Q: The target is a 4Fe-4S ferredoxin-type domain-containing protein from Bacillota.

Target sequence: MLSKRVAEVDRSRCVACGACTKECPRAAVAVHRGCFAVVEPVRCVGCGKCARVCPVDCITLMEREGQA

Starting antibody Fv: VH: DVQLQESGPGLVKPSQSLSLTCSVTGYSISSGGIWSWIRQFPGNKLEWMGYIAYTGKKHFNPSLKSRFSITRDTSKNQFFLKLNSVTTEDTATYYCTRDSVEGSGLAFWGQGTSVTVSS VL: DIQLTQTTSSLSASLGDRVTISCRASQDIYDILNWYQQKPDGTVKLLIYYASNLQSGVPSRFTASGSGRDYSLAISNLEQEDIATYFCQQDDGKSWTFGGGTKLEIK

In silico complex, binder last:
Amino acid sequence: MLSKRVAEVDRSRCVACGACTKECPRAAVAVHRGCFAVVEPVRCVGCGKCARVCPVDCITLMEREGQA
Amino acid sequence: DVQLQESGPGLVKPSQSLSLTCSVTGYSISSGGIWSWIRQFPGNKLEWMGYIAYTGKKHFNPSLKSRFSITRDTSKNQFFLKLNSVTTEDTATYYCTRDSVEGSGLAFWGQGTSVTVSS
Amino acid sequence: DIQLTQTTSSLSASLGDRVTISCRASQDIYDILNWYQQKPDGTVKLLIYYASNLQSGVPSRFTASGSGRDYSLAISNLEQEDIATYFCQQDDGKSWTFGGGTKLEIK
């Protein structure tokens, strides 16, 4: 069952540093071709670790589609 | 294998500053993790104070009104809490913690250090 | 600003019993709810993460469930080592808050 929350990256603010990838316990986020981080929503459990380590604050936790 | 140990004074006078050290062994605080200070008041209430991430990013409990700072010294593998202008309401046991590697939550805790603020 | 309420502050049970500890959030916390055990000597262990996942090294007699605002921790076949205070904790992405704790005693 998917978590109710998922991480979302603001691609315009991301600097592709990879910090979120190192911290994610689910391999749910990776840097796409050096440009920005991309979340794979089915792997993400909404824990927020990626957001906490992001030095530019470009990651937020959002409700999945079909909000509660 | 990751171990955390708090150290600092057990007694502090009102209006002075409280300085605590978390010494970490078994893992580098600059290699990963989210490193936090938690305190527990008399009566068992737990309060998250803030963290410093391995990237150096900091975040603080907004209810604490910036009376404190969290810093680190990566060469010593330590992170610190400094709380200014303490009152008796800051009497608590202070814990340092690291986030879980498996998922959510704080999987690694120090033993705690008791701090009393009294004249 | 999320409040977690553990309405039972202390609880007394016998060895071998099953007990349930409740935690109610002031709003939906989206299953990001953790449970901790604090022994009388002050040591703290993470038991449960994401409302129902058992942390590595925790006995399977600990289980947890819940969603939305209502969560519970159950301990089966109580043992002497289960004497502790149990805390729930939420993470809304902005701050972490804890419940007031439930002290478990074995009579």

A: All the structures and binding outcomes discussed here come from computation, not from measurement.

Q: With each chain numbered sequentially, H: and L: marking the heavy and light chains, and target residues unprefixed, what does H:Y54F do?

A: Predicted affinity rises, and this variant becomes the parent. In CDR-H2, the tyrosine rests against A19, K22 and V53 and hydrogen-bonds to the A19 backbone. Phenylalanine gives up that bond but keeps the packing, which suggests that the ring matters more than the hydroxyl on this helical patch.

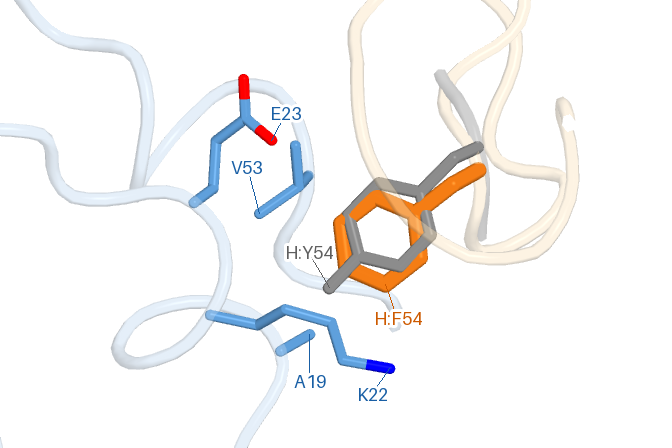
H:Y54F beside A19, K22, E23 and V53, with the old side chain gray, the new one orange and target residues blue. Dashes in these pictures mark polar contacts in a single prediction; the text follows the consensus of the predictions, so the two can differ.

Q: What about H:S31L together with L:S95Y?

A: The predicted effect is neutral, so the parent stays. Position H:31 in CDR-H1 bonds to K22 through its backbone, which leucine can do as well as serine. Position L:95 in CDR-L3 only grazes R52 with either side chain.

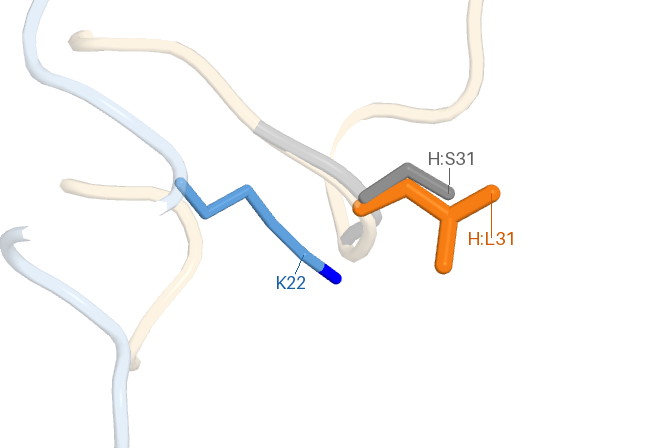
H:S31L next to target K22.

Q: How does H:S100I fare?

A: It is disfavored by the calculation and is dropped. This CDR-H3 residue keeps its backbone hydrogen bond to K49, so the contacts do not explain the result. A bulkier, branched side chain may suit the loop's shape less well.

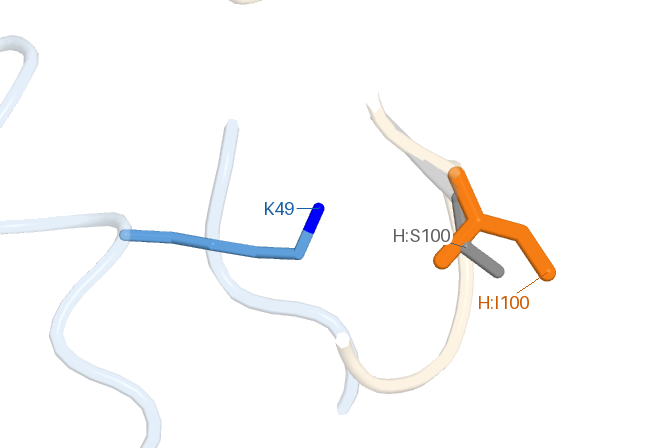
H:S100I with target K49.

Q: And its neighbor, with H:D99F?

A: That is a predicted loss, and the aspartate stays. H:D99 forms a salt bridge with K49, despite lying near the like-charged E23, while phenylalanine merely leans on the lysine. A backbone bond to K49 shifts from H:G103 to H:V101, and L:Y50 gains a bond to the C47 backbone. Apparently these do not make up for the charge pair.

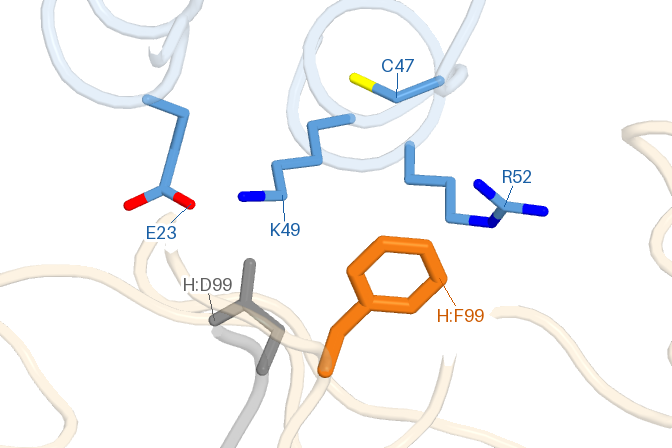
H:D99F among target E23, C47, K49 and R52.

Q: What happens with H:G103S plus L:S95F?

A: Predicted affinity holds about level, and neither change is kept. Serine preserves the glycine's backbone bond from CDR-H3 to K49, and H:S104 now touches that lysine too. Phenylalanine at L:95, like tyrosine earlier, hardly reaches R52.

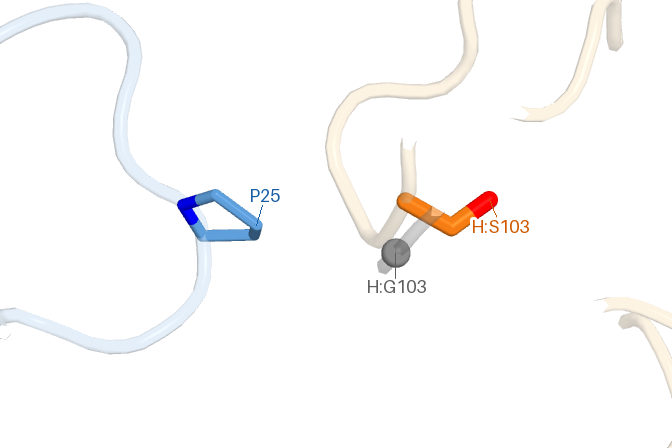
H:G103S near target P25.

Q: How about H:A53W with L:S95D?

A: The pair is far inferior by the score and is discarded. In the parent, H:A53 of CDR-H2 fits against V53 and L:S95 skims R52. The variant has no reliable modelled placement, so its contacts are unknown. Tryptophan plausibly overfills the alanine's space, but the two changes cannot be separated.

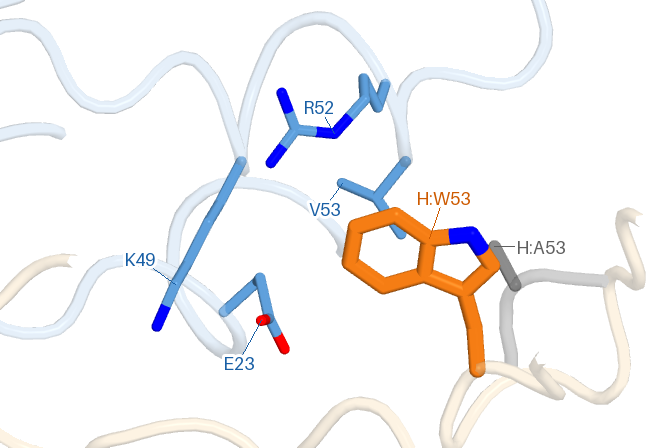
H:A53W with target E23, K49, R52 and V53.

Q: What does L:D91W do?

A: Predicted affinity falls, leaving the parent in place. This CDR-L3 aspartate makes a salt bridge with R52. Tryptophan instead lies against G48 and R52, and L:Y30 loses its packing with E63. As at H:99, an aromatic ring seems a poor substitute for an acid facing a positive side chain.

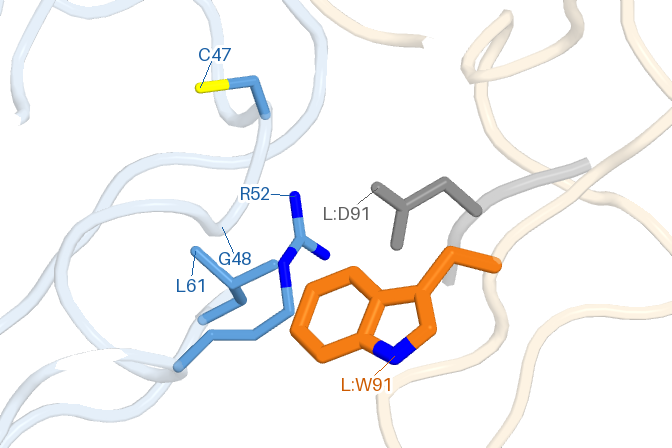
L:D91W beside target C47, G48, R52 and L61.

Q: And H:K57Y?

A: The predicted effect is strongly negative, so the lysine is retained. From CDR-H2 it hydrogen-bonds to the backbones of A51 and C54, lies along R52 and pairs with target D57. The tyrosine variant cannot be placed with confidence. A likely reason is that a rigid, neutral side chain cannot serve backbone carbonyls and a carboxylate as lysine's charged tip does.

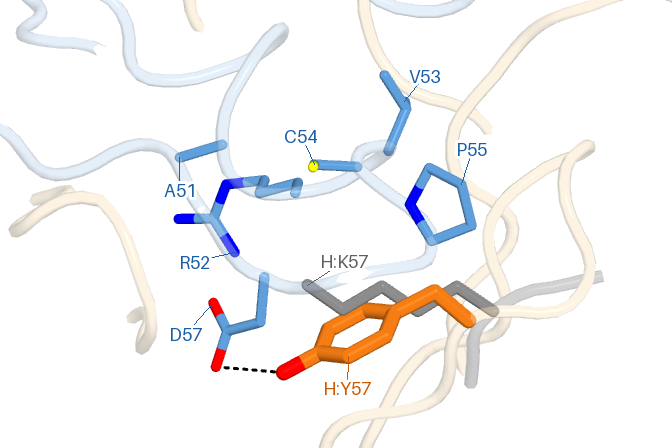
H:K57Y with target A51, R52, V53, C54, P55 and D57.

Q: What comes of H:S30T combined with L:G93D?

A: This variant is favored by the calculation, and both changes enter the parent. Position H:30 in CDR-H1 has no stable target contact before or after. In CDR-L3, the glycine brushes R52 and L61, and the aspartate only R52. Nearby, L:D91 gains a backbone hydrogen bond to R52 and L:D92 a salt bridge with R5, while H:S31 loses its bond to K22. The benefit may be indirect, through the seating of CDR-L3, but neither change can take sole credit.

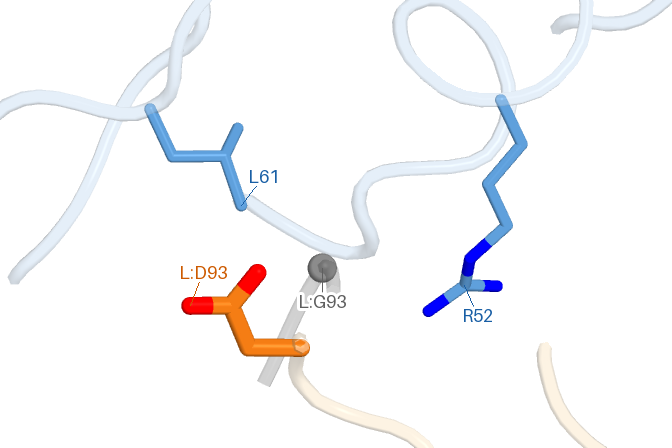
L:G93D near target R52 and L61.

Q: What is the result of L:D92Q?

A: It is about even by the score and is not adopted. Glutamine reduces the R5 salt bridge to a glancing contact. Elsewhere, H:Y51 and H:K57 gain bonds to the backbones of R52 and C54 respectively, H:K57 stops packing against R52, and K4 switches its salt bridge from L:D28 to L:D31. These shifts may cancel out.

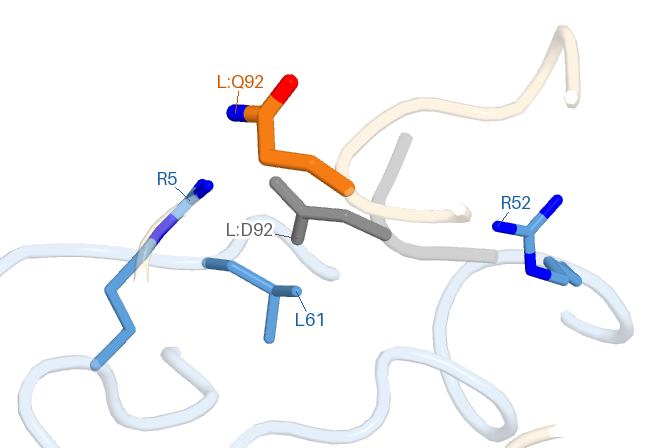
L:D92Q with target R5, R52 and L61.

Q: And H:F54D alongside L:D92W?

A: Predicted affinity falls sharply, and the parent stands. The changes remove the ring that covers A19, K22 and V53 and the acid that pairs with R5, and no dependable complex emerges. Since L:92 tolerates glutamine, a charge on the partly nonpolar patch under H:54 is a reasonable suspect, though the tryptophan's bulk could also contribute.

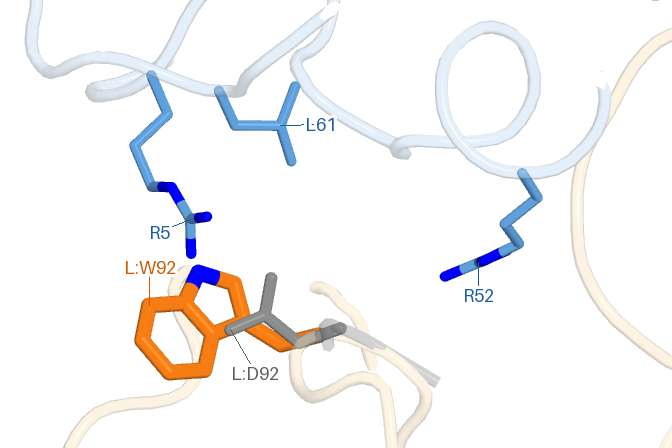
L:D92W, laid onto the parent's pose, with target R5, R52 and L61.

Q: How does H:Y51Q with H:K57D compare?

A: It brings a large predicted loss and is set aside. In the parent, both CDR-H2 residues press against R52, and the lysine also bonds to the A51 backbone and target D57. The variant's binding geometry is unresolved, but an acid at H:57 would be expected to repel that aspartate.

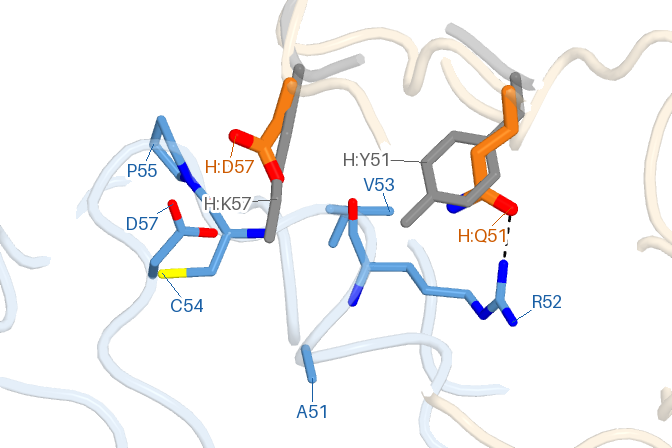
H:Y51Q and H:K57D with target A51 through P55 and D57.

Q: What if the same positions take H:Y51L and H:K57E?

A: That pair is heavily disfavored by the calculation and is dropped too. Leucine still meets R52, but glutamate puts a negative charge close to target D57, where the salt bridge was. H:H59 picks up packing and a hydrogen bond with R52, and H:S31 regains its K22 bond, without rescuing the variant. Losing the lysine is the common thread with H:K57Y, although a cost at H:51 cannot be excluded.

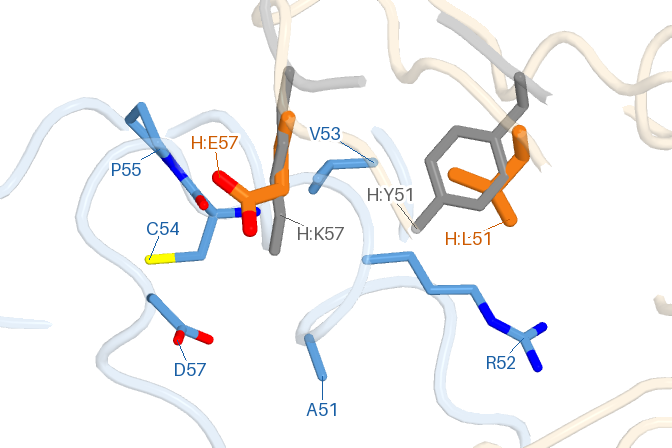
H:Y51L and H:K57E beside target A51 through P55 and D57.

Q: What about H:G33Y?

A: By the score it is far inferior, so the glycine remains. The backbone bond from this CDR-H1 position to E23 survives and H:S31 bonds to K22 again, but H:I34 loses contact with K49. These modest shifts hardly explain so large an effect. The loop may need glycine's small size or backbone freedom.

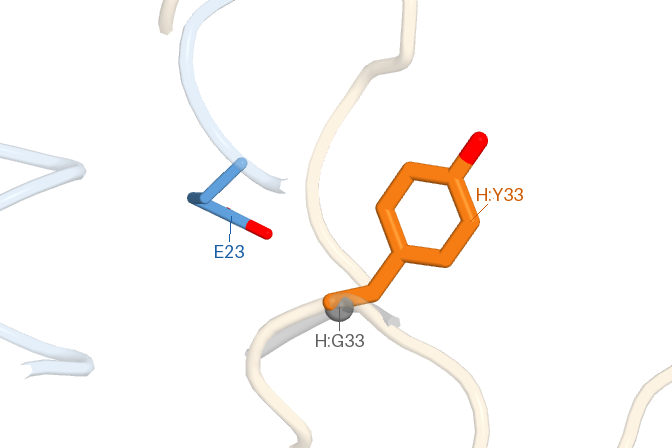
H:G33Y next to target E23.

Q: How do H:T55I and L:Y30F do together?

A: There is no clear predicted gain or loss, and the parent is unchanged. Threonine in CDR-H2 touches V53 and bonds to its backbone, whereas isoleucine contacts C17 instead. Possibly in compensation, H:Y51 bonds to the R52 backbone, and H:K57 adds V53 packing and a bond to the C54 backbone. In CDR-L1, either ring at L:30 lies against K4 and R5.

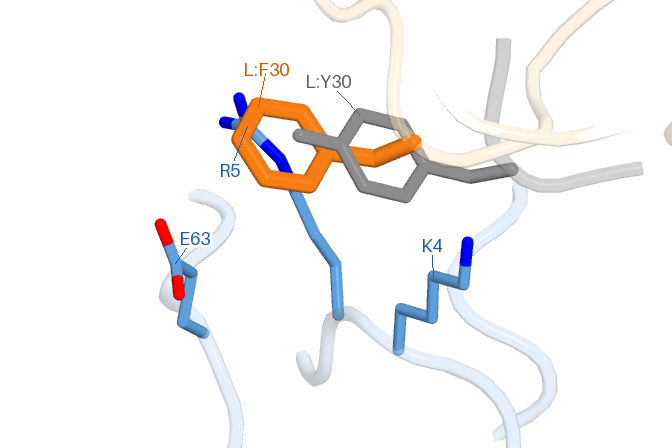
L:Y30F with target K4, R5 and E63.

Q: What does H:D99R give?

A: A steep predicted loss, so it is rejected. The aspartate's salt bridge with K49 is no longer possible, and no trustworthy pose is found. Arginine might seem suited to nearby E23, but this variant and H:D99F both suggest that pairing with K49 matters more than relieving that repulsion.

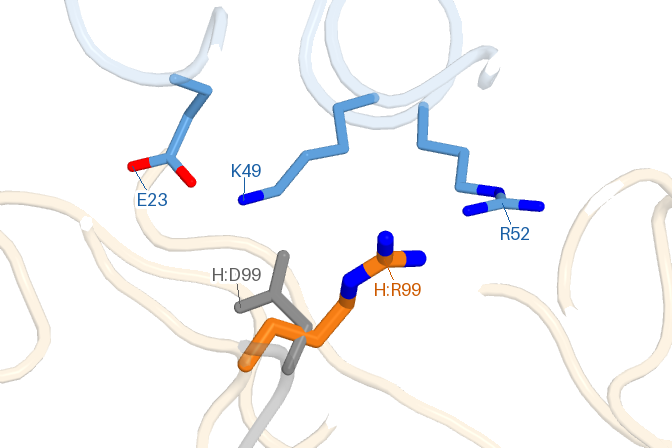
H:D99R among target E23, K49 and R52.

Q: And H:G33I with H:G103R?

A: The predicted effect is markedly negative, and neither is carried forward. The parent's glycines make backbone bonds to E23 and K49 respectively, while the variant's placement is too uncertain to read. Given H:G33Y, a side chain at H:33 may be enough to explain it, though arginine near K49 could add repulsion.

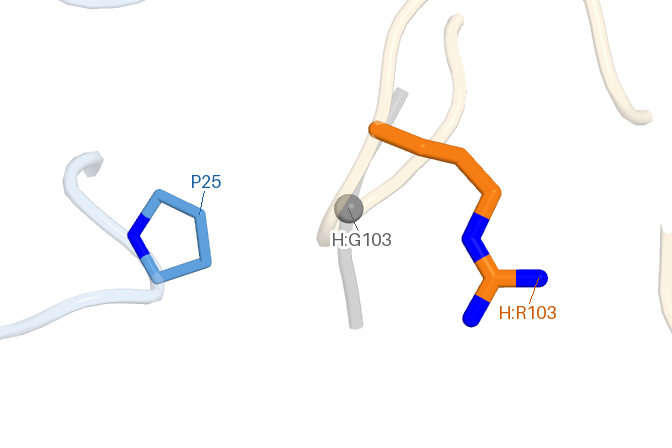
H:G103R near target P25.

Q: What happens with H:G103I and L:I29V?

A: The variant is superior by the score and becomes the parent. Isoleucine at H:103 trades the backbone bond to K49 for nonpolar contact with V45, and the H:E102 backbone takes over bonding to the lysine. H:F54 adds contact with E23, while H:I34 leaves K49 and L:Y50 leaves V45 and C47. Position L:29 in CDR-L1 has no persistent target contact either way. The new V45 packing is a plausible cause, but an indirect effect of L:I29V remains possible.

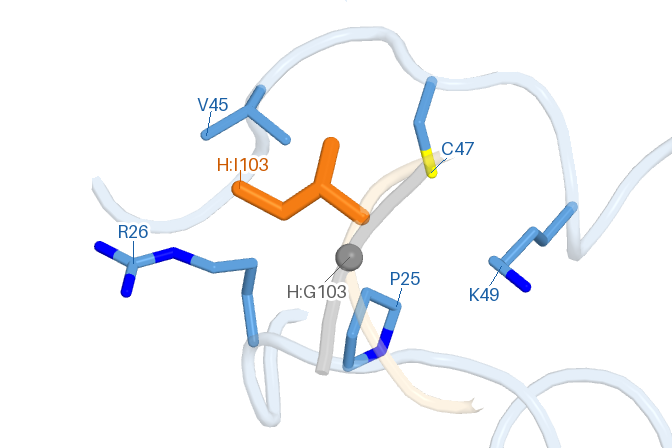
H:G103I with target P25, R26, V45, C47 and K49.

Q: Which design is best overall?

A: The one carrying H:S30T, H:Y54F, H:G103I, L:I29V and L:G93D. It shows a large predicted gain over the start, with moderate confidence in the modelled interface.

Its sequence is: VH: DVQLQESGPGLVKPSQSLSLTCSVTGYSITSGGIWSWIRQFPGNKLEWMGYIAFTGKKHFNPSLKSRFSITRDTSKNQFFLKLNSVTTEDTATYYCTRDSVEISGLAFWGQGTSVTVSS VL: DIQLTQTTSSLSASLGDRVTISCRASQDVYDILNWYQQKPDGTVKLLIYYASNLQSGVPSRFTASGSGRDYSLAISNLEQEDIATYFCQQDDDKSWTFGGGTKLEIK

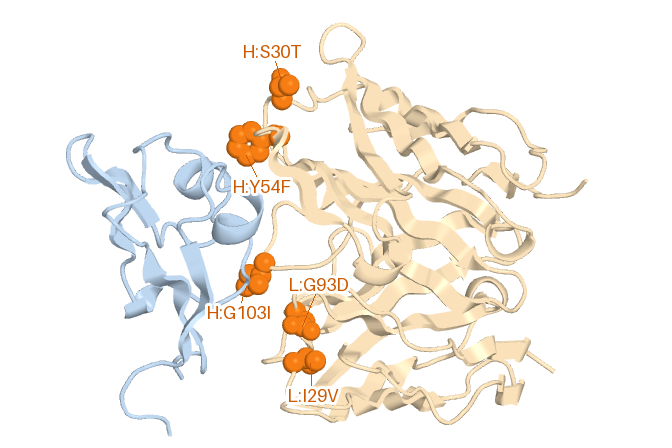
The whole final complex, with the target pale blue, the binder pale orange and side chains that differ from the start as orange spheres.

Q: What does this target want from a binder?

A: The predictions favor matched charges above all: lysine at H:57 for target D57 and the adjacent backbone, aspartate at H:99 for K49, and aspartate at L:91 beside R52, although the final model shows that last contact as a backbone bond. Acids at L:28 and L:92 meet K4 and R5, but those bridges appear more negotiable.

Around these charges, the predictions favor fitted packing. H:F54 covers A19, K22, E23 and V53, while H:I34, H:Y51 and L:W96 flank R52. H:A53 and H:T55 meet V53, H:I103 reaches V45, L:I32 touches C47, and an aromatic ring at L:30 lies on K4 and R5. Glycine at H:33 and serine at H:100 are preferred to the larger replacements tried, even though their bonds come from the backbone.

They disfavor reversing the key charges, exchanging them for aromatic rings, or adding bulk at H:33. A large residue at H:53 and an acid at H:54 also look unfavorable, though that evidence comes only from paired changes.